# Nanobody substitutions at the interface with an SKP1 component protein

## The starting interface

The starting design is a nanobody (VHH) that sits against a mostly helical surface of the SKP1 component POZ domain-containing protein from Steinernema hermaphroditum. All structures and effects on binding described here are computed, not measured.

Target sequence: MAFYLLETSDKQILKISPEALKMSAVLKATLNFYEQMGDSNENRTLKLLEVDSRTATKIVEYCEKFHEKKAVQSYHDLPKEELAFFTMDFGDLVQFANAVNYLAIDKAFKHVCKYINYTYVRYKTTEEIRRTFFQ

Starting design: EVQLVESGGGLVQAGESLRLSCAASGSSRKPTMYGWYRQPPGKQREGVAAIPGMQFTLYAESVKGRFAISKANAKNTVYLQMNSLRPEDTAVYYCKVHSKNSGYWGQGTQVTVSS

Computed backbone of the complex, before any changes:
Amino acid sequence: MAFYLLETSDKQILKISPEALKMSAVLKATLNFYEQMGDSNENRTLKLLEVDSRTATKIVEYCEKFHEKKAVQSYHDLPKEELAFFTMDFGDLVQFANAVNYLAIDKAFKHVCKYINYTYVRYKTTEEIRRTFFQ
Amino acid sequence: EVQLVESGGGLVQAGESLRLSCAASGSSRKPTMYGWYRQPPGKQREGVAAIPGMQFTLYAESVKGRFAISKANAKNTVYLQMNSLRPEDTAVYYCKVHSKNSGYWGQGTQVTVSS
């Protein structure tokens, strides 16, 4: 069984399956480019210059769990599994959202945005929203 | 649709430099990668340099330290600076822009390096 290595901005190494990696349009294109290079022996290690190991670990976890699941359809339907996955410090959520947008993992980006909207925006007063986003 | 126009190829002597340009036009999409590829005579097309996600550069080992890829965002143009050229760099050079749903190739520009 094949896997690829991700080197994070803080120089940690993570493993990711081919199926999970292909959720990222950026990493998929990078892999395709490596496969079209001649003598490079770095085909299995992909560098994430702007994503640290804390964020990258959550991204890999997401991609391994959700690469075969149906797209999120409704803001009113957040299953318990989804809520549990995204339960983290708000700063970490923002880092996750920025990184998956950057890596063009569209499914993850839509998913985290839906979670943020459900948890921090819907049915909140203006002051509650201000406290969340403008501390 | 994206249309790519390469320029800057030509005939040069070994050790000289060339700068290739690839101007993108057409409907604007967020590209996931910009790349330069080359097809040497009688060989398959191979990757030379790329900018995945606009954050870092990748180079084939054979060109590392001699070639530099860059992008001018305001002009939507990708460049390949080729220094210390060798006869084995002779090839048709192609620009590729990869988007979410497709990749777009330029027509190619010939680079010939004589000894």
């Amino acid at each position: 069984m094949a896997f690829y290595l991700l080197e994070t901005s803080d120089k940690q190494i993570l493993k990711i399956s081919p199926e999970a990696l292909k959720m990222s349009a950026v990493l998929k294109a990078t892999l395709n480019f490596y496969e079209q290079m001649g003598d490079s022996n770095e085909n299995r290690t992909l560098k994430l210059l702007e994503v640290d190991s804390r964020t990258a670990t959550k991204i890999v976890e997401y991609c391994e769990k959700f690469h075969e699941k149906k797209a999120v359809q409704s803001y009113h339907d957040l299953p318990k599994e989804e809520l549990a996955f995204f339960t983290m410090d708000f700063g970490d959520l923002v880092q996750f959202a920025n990184a998956v947008n950057y890596l063009a993992i569209d499914k993850a980006f839509k998913h985290v945005c839906k979670y943020i909207n459900y948890t921090y925006v819907r049915y909140k007063t203006t002051e509650e929203i201000r406290r969340t986003f403008f501390q | 649709e994206v249309q790519l126009v390469e320029s800057g190829g030509g005939l040069v002597q070994a050790g000289e430099s060339l700068r290739l340009s690839c101007a993108a036009s057409g409907s604007s999409r967020k590209p996931t990668m910009y790349g330069w590829y080359r097809q040497p005579p009688g060989k398959q097309r191979e990757g030379v340099a790329a900018i995945p996600g606009m954050q870092f550069t990748l180079y084939a080992e054979s060109v590392k330290g001699r070639f530099a890829i860059s992008k001018a965002n305001a002009k939507n143009t990708v460049y390949l600076q080729m220094n210390s050229l060798r006869p084995e760099d002779t090839a048709v050079y192609y620009c590729k822009v990869h988007s979410k749903n497709s990749g777009y190739w330029g027509q190619g520009t010939q680079v010939t390096v004589s000894s």

Numbering is sequential along each chain and follows no antibody scheme. The binder's Thr32, Met33 and His98 cover target Ala25, Val26 and Ala29, while its Met33, Tyr37, Ala50 and Leu58 surround target Phe33. CDR2 extends to target Leu49, Glu50 and Tyr102. Binder Gly47 shares a backbone hydrogen bond with target Gln36, and binder Lys100 forms a salt bridge with target Asp106.

Each design is built from, and compared with, the best one so far, called the reference.

## CDR1 and CDR2 along the target helix

The first design changes Lys30 to Ile, Thr32 to Ser and Tyr59 to Thr. In the reference, Thr32 rests on target Ala25 and Val26, while Lys30 and Tyr59 only graze target Asn101 and Met37, respectively. With these substitutions, the binder is expected to bind far less tightly. No reliable pose emerges, and the three effects cannot be separated here.

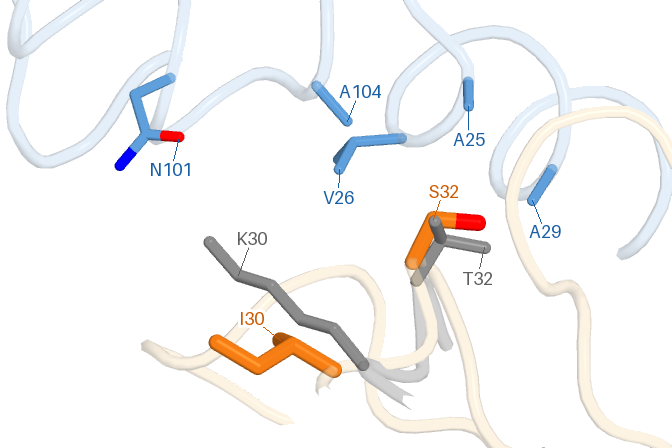
Thr32 to Ser and Lys30 to Ile near target Ala25, Val26 and Asn101, with old side chains gray, new ones orange and target residues blue. In every panel, a dashed line is a polar contact in that particular model; the text counts only contacts that most of the models share.

The next design changes only Thr32 to Ser, opposite target Ala25 and Val26. Predicted affinity shows a steep decline from the reference. Again the binder cannot be placed with confidence. Serine keeps threonine's hydroxyl but lacks its methyl group, which may leave too polar a side chain against this nonpolar patch.

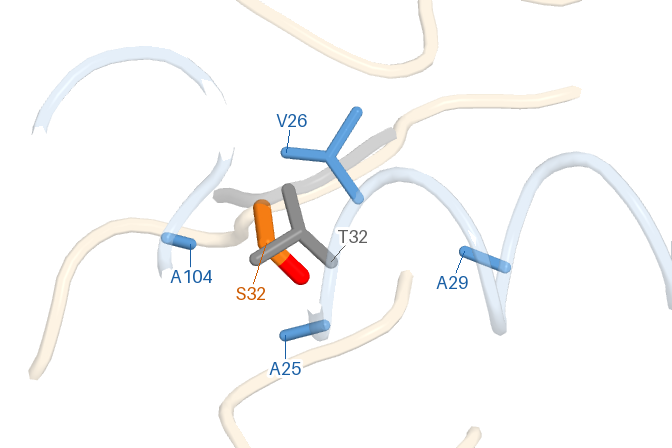
Thr32 to Ser beside target Ala25, Val26 and Ala29.

Another design combines Ala50 to Glu, Gln55 to Leu and Lys100 to Glu. Ala50 lies against target Phe33, Gln55 meets target Glu50 and Tyr102, and Lys100 pairs with target Asp106. The computed binding outlook is strongly negative. No dependable pose is available to explain it, though a carboxylate against Phe33 and repulsion from Asp106 are both plausible costs.

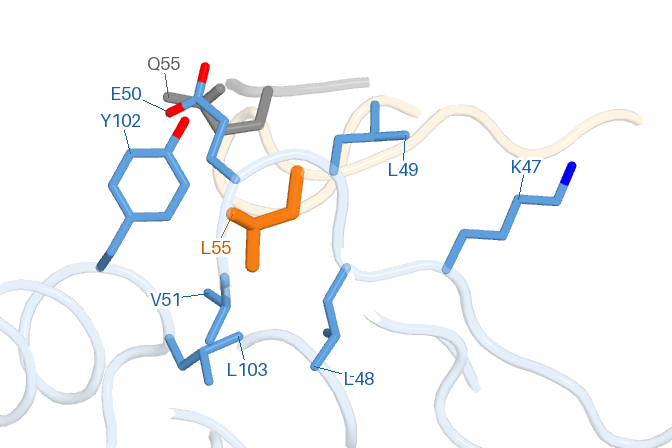
Gln55 to Leu near target Leu49, Glu50 and Tyr102.

Met33 to Val, Ala50 to Tyr and Phe56 to Tyr come together next. Met33 touches target Ala29 and Phe33, Ala50 also touches Phe33, and Phe56 leans on target Leu49. The predicted effect on the binder's hold is a loosening. The pose is uncertain; tyrosine may crowd the space beside Phe33, but no single substitution can be blamed.

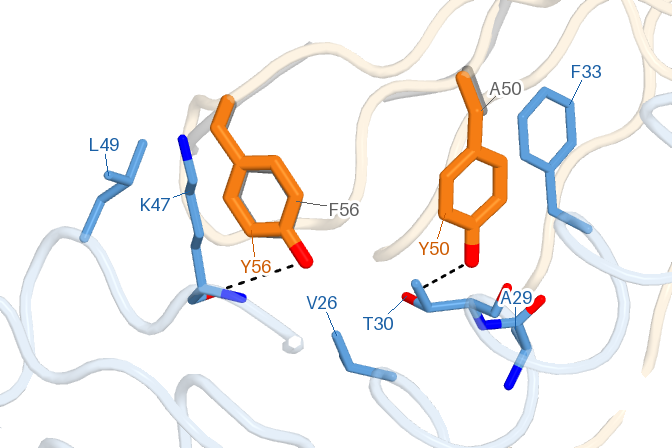
Ala50 to Tyr and Phe56 to Tyr near target Phe33, Lys47 and Leu49.

Thr32 to Leu puts a larger side chain at the contact with target Ala25 and Val26. The model suggests that this leaves affinity about where it was, so the reference stands. Leucine touches the same pair, and binder Tyr37 gains a hydrogen bond to target Gln36. The site appears to tolerate extra nonpolar bulk without rewarding it.

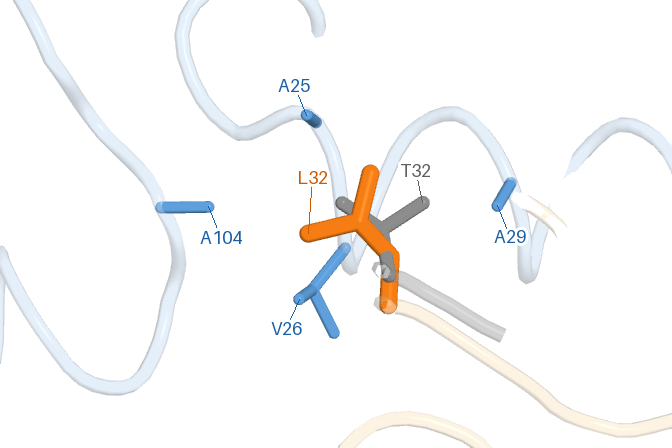
Thr32 to Leu beside target Ala25, Val26 and Ala29.

Thr32 to Ala puts a smaller side chain against the same target pair. Here, predicted binding improves, and the design becomes the reference. Alanine retains both contacts. Taken with serine and leucine, this suggests that the patch favors losing the hydroxyl, and that leucine's bulk offsets that benefit.

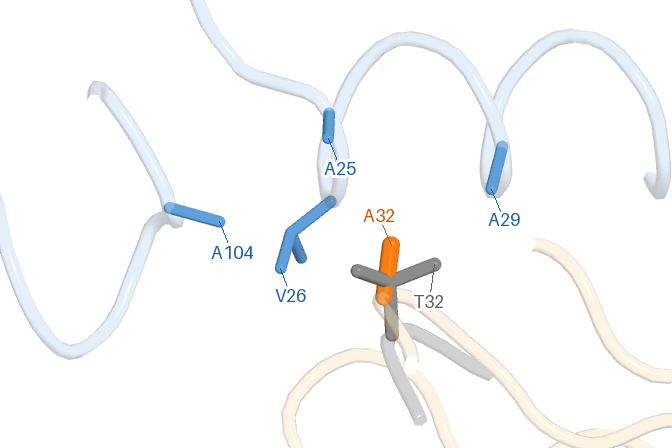
Thr32 to Ala beside target Ala25, Val26 and Ala29.

## The CDR3 edge

His98 to Glu replaces a CDR3 residue that lies on target Ala29. With this substitution, the binder is expected to bind more tightly, and Glu98 is carried forward. Glutamate touches the same alanine, so the contacts do not explain the gain. Its flexible, polar side chain may suit the surroundings of nearby target Asn32.

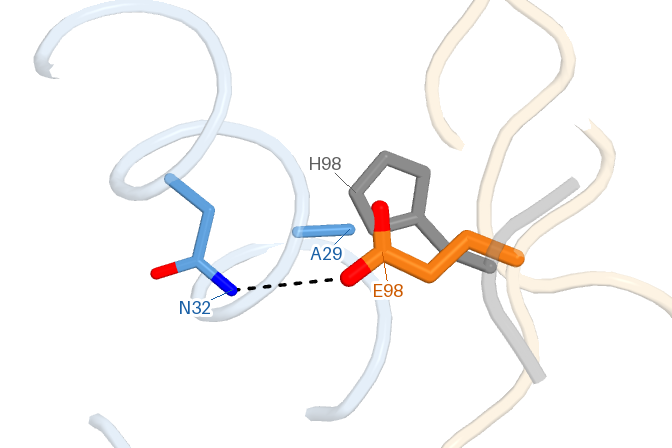
His98 to Glu beside target Ala29 and Asn32.

Asn101 to Asp alters a binder residue with no persistent target contact. Predicted affinity shows no real departure from the reference, and the substitution is not kept. Aspartate also finds no steady partner, which probably explains why its charge matters little.

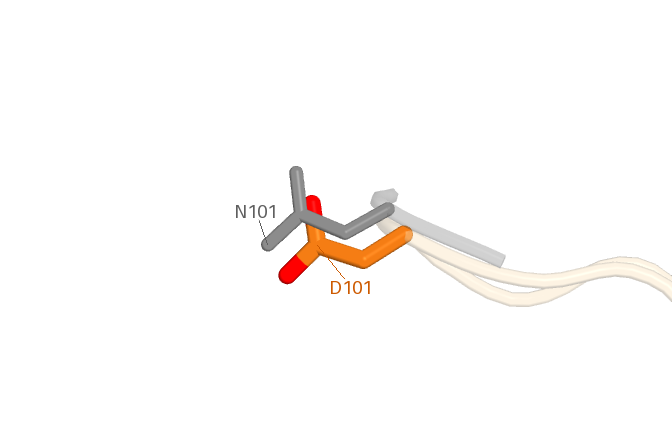
Binder Asn101 to Asp, with no target residue near enough to draw.

## Loop contacts around target Leu49 and Asn101

The next design changes Lys30 to Arg, Gly53 to Leu and Phe56 to Gln. In the reference, Lys30 brushes target Asn101, Gly53 scarcely reaches target Val26 and Tyr102, and Phe56 lies against target Lys47 and Leu49. The predicted binding outlook is positive, and all three substitutions enter the reference.

Arg30 hydrogen-bonds to target Asn101, including its backbone, Leu53 rests on target Val26, and Gln56 keeps the Leu49 contact. Binder Gln55 gains a hydrogen bond to the backbone of Leu49, while binder Pro52 loses contact with target Thr30. Arginine's multiple donors and leucine's added nonpolar surface may both help, but their shares are unresolved.

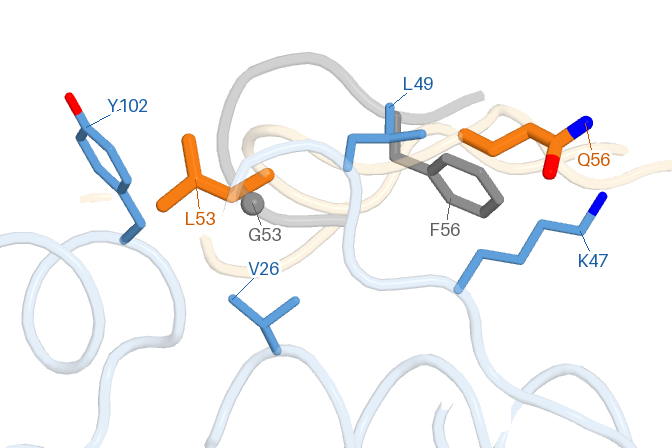
Phe56 to Gln and Gly53 to Leu near target Val26, Lys47, Leu49 and Tyr102.

Arg30 to Gly, Met54 to Thr and Gln56 to Glu alter the residues that engage target Asn101, Tyr102 and Leu49, respectively. The modelled hold on the target is looser. Gly30 loses the hydrogen bonds, Thr54 still meets Tyr102, and Glu56 keeps Leu49 while adding a salt bridge to target Lys47. Binder Gln55 shifts its hydrogen bond from the backbone of Leu49 to that of Lys47. The loss at Asn101 may outweigh the new charge pair.

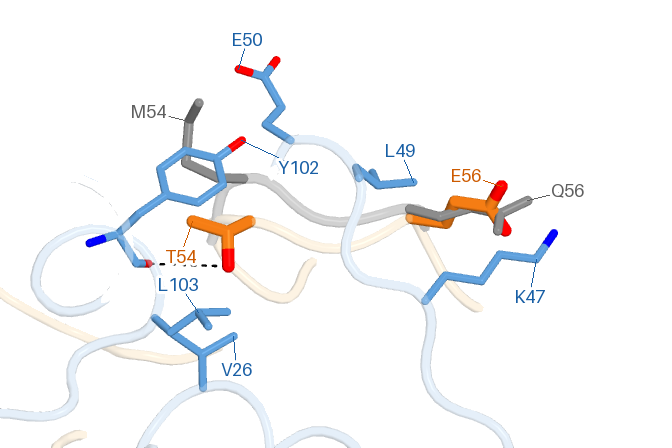
Met54 to Thr and Gln56 to Glu near target Lys47, Leu49 and Tyr102.

Another design joins Gln56 to Asn, Leu58 to Phe and Tyr59 to Thr. Gln56 touches target Leu49, Leu58 sits against target Phe33 and Tyr34, and Tyr59 skims target Met37. The model suggests that the combination leaves affinity lower than before. Those contacts persist, Phe58 also reaches target Thr30, and binder Tyr37 hydrogen-bonds to target Gln36. However, binder Gln55 loses its bond to the Leu49 backbone, possibly because CDR2 is seated differently.

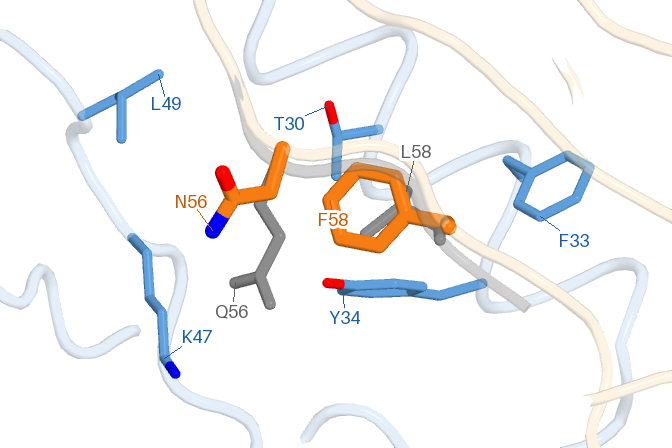
Leu58 to Phe and Gln56 to Asn near target Thr30, Phe33, Tyr34 and Leu49.

## CDR3 and the polar contacts

Glu98 to Leu replaces a side chain that, in the current reference, both touches target Ala29 and hydrogen-bonds to target Asn32. In this case, predicted binding suffers greatly. Leucine keeps only the Ala29 contact. Binder Arg30 loses its bonds to target Asn101, and binder Ala32 leaves target Ala25. New hydrogen bonds from binder Tyr37, Met54 and Gln55 to target Gln36, Leu49 and Thr30, respectively, do not compensate. Such scattered changes suggest that position 98 influences how the whole binder sits.

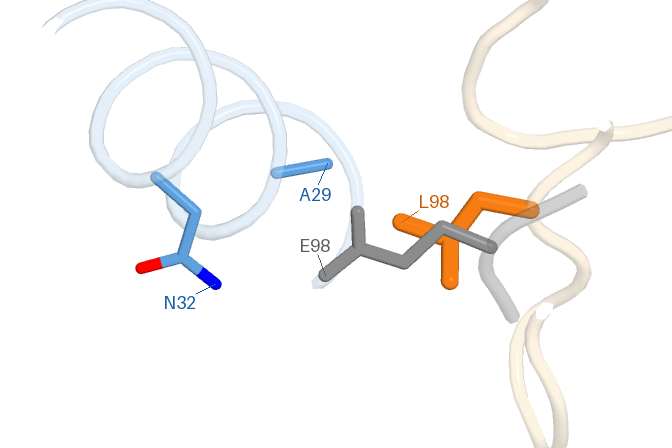
Glu98 to Leu beside target Ala29 and Asn32.

Lys100 to Gly removes a side chain that rests on target Ala25 and forms the salt bridge with target Asp106. With this substitution, the binder is expected to bind about as tightly, and the reference keeps lysine. Gly100 only grazes Ala25, binder Glu98 loses its bond to target Asn32, and binder Asn101 gains one to target Lys28. The salt bridge may contribute little, or the new bond may offset the losses.

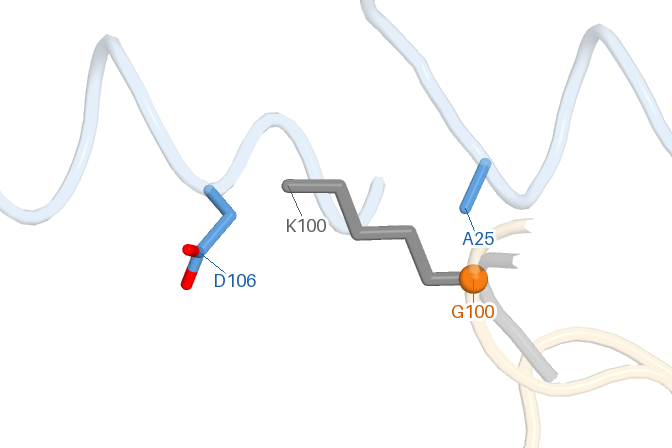
Lys100 to Gly beside target Ala25 and Asp106.

The next design combines Gln55 to Trp, Gln56 to Asp and Glu98 to Phe. Both glutamines engage target Leu49, Gln55 through a hydrogen bond, while Glu98 meets target Ala29 and Asn32. Predicted affinity declines sharply from the reference. Trp55 and Asp56 make only glancing contacts, and Phe98 keeps Ala29 without bonding to Asn32. Binder Arg30 loses its bond to the backbone of target Asn101, and binder Leu53 leaves target Val26. Bulky rings replacing polar groups may unseat the binder, although the effects are not isolated.

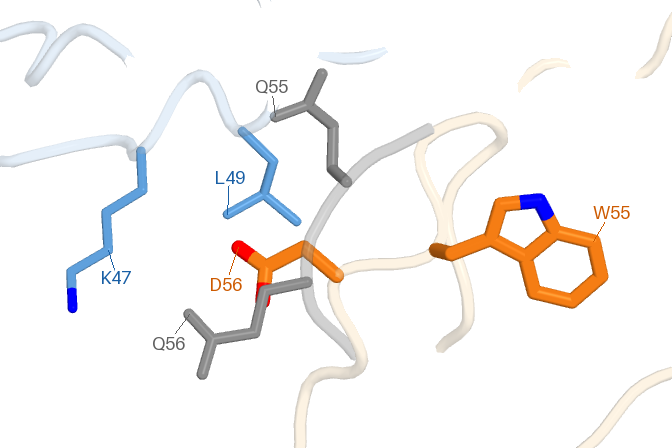
Gln55 to Trp and Gln56 to Asp near target Lys47 and Leu49, with the old binder laid onto the new pose.

## The target Phe33 patch and the CDR1 rim

Leu58 to Phe, on its own, enlarges the residue against target Phe33 and Tyr34. The computed binding outlook is negative. The ring keeps both contacts and adds target Thr30, but binder Gln55 and Glu98 lose their hydrogen bonds to target Leu49 and Asn32. Its bulk may displace neighboring contacts, which could also account for the decline of the earlier combination containing Phe58.

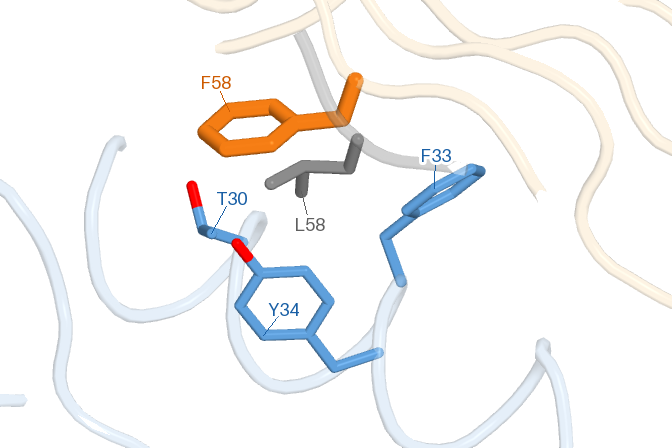
Leu58 to Phe beside target Thr30, Phe33 and Tyr34.

Arg30 to Gly, also alone, removes the side chain that hydrogen-bonds to target Asn101. The binder's predicted hold becomes looser. Glycine makes no lasting contact, and the bonds from binder Gln55 to target Leu49 and from binder Glu98 to target Asn32 disappear too. This supports an anchoring role for arginine, though glycine's flexibility may also unsettle CDR1.

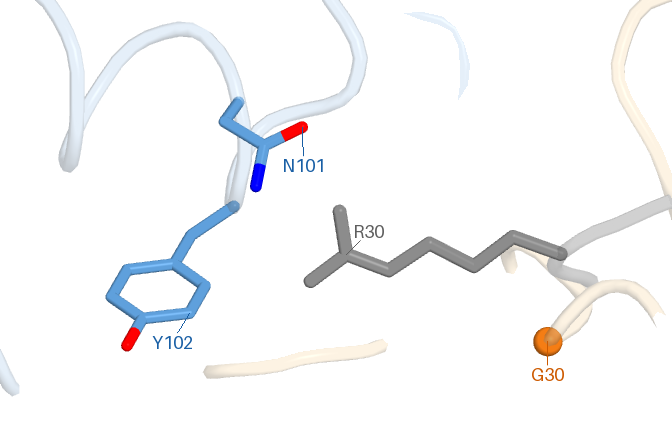
Arg30 to Gly beside target Asn101 and Tyr102.

Ala50 to Asn changes the small residue lying against target Phe33. The model suggests that this leaves affinity far lower than before. Asparagine still touches the ring, while binder Gln55 loses its bond to the backbone of target Leu49. A larger, polar side chain probably fits poorly here, consistent with the combinations that placed glutamate or tyrosine at this position.

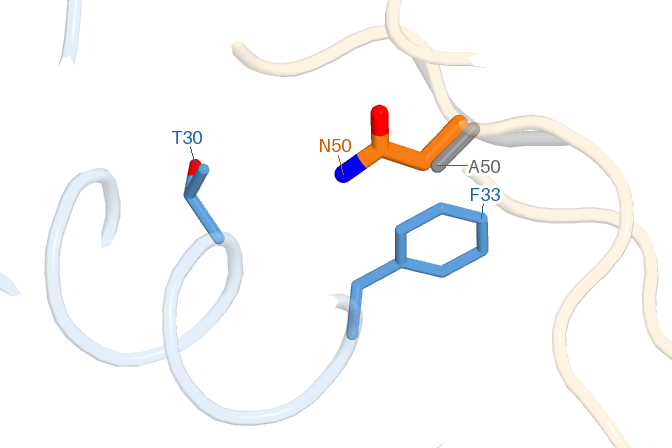
Ala50 to Asn beside target Thr30 and Phe33.

## The interface as a whole

The best design overall carries Lys30 to Arg, Thr32 to Ala, Gly53 to Leu, Phe56 to Gln and His98 to Glu. It is predicted to bind far better than the start, with moderate confidence in the modelled interface.

Final design: EVQLVESGGGLVQAGESLRLSCAASGSSRRPAMYGWYRQPPGKQREGVAAIPLMQQTLYAESVKGRFAISKANAKNTVYLQMNSLRPEDTAVYYCKVESKNSGYWGQGTQVTVSS

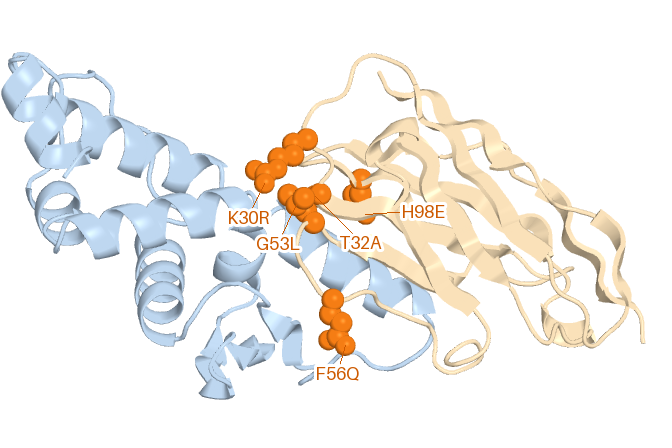
The whole final complex, with the target pale blue, the binder pale orange and side chains that differ from the start as orange spheres.

The predictions favor compact nonpolar side chains against the target helix: alanine at binder position 32 over target Ala25 and Val26, alanine at 50 against target Phe33, and leucine at 58 against target Phe33 and Tyr34. Binder Met33, Tyr37 and Gly47 complete this surface, although their individual contributions are untested.

Around that center, the predictions favor hydrogen-bonding side chains, namely arginine at binder position 30 toward target Asn101 and glutamate at 98 near target Asn32. Leucine at 53 on target Val26 and glutamine at 56 on target Leu49 are supported only as part of a combination. The bond from binder Gln55 to the Leu49 backbone is missing in several designs predicted to bind less well, so it may be worth preserving. Binder positions 100 and 101 appear more tolerant.

The predictions disfavor serine at binder position 32, larger polar residues at 50, phenylalanine at 58, glycine at 30 and hydrophobic replacements at 98. They also caution against judging a substitution by the contacts it adds, since a new salt bridge or extra packing can come with losses elsewhere and weaker predicted binding.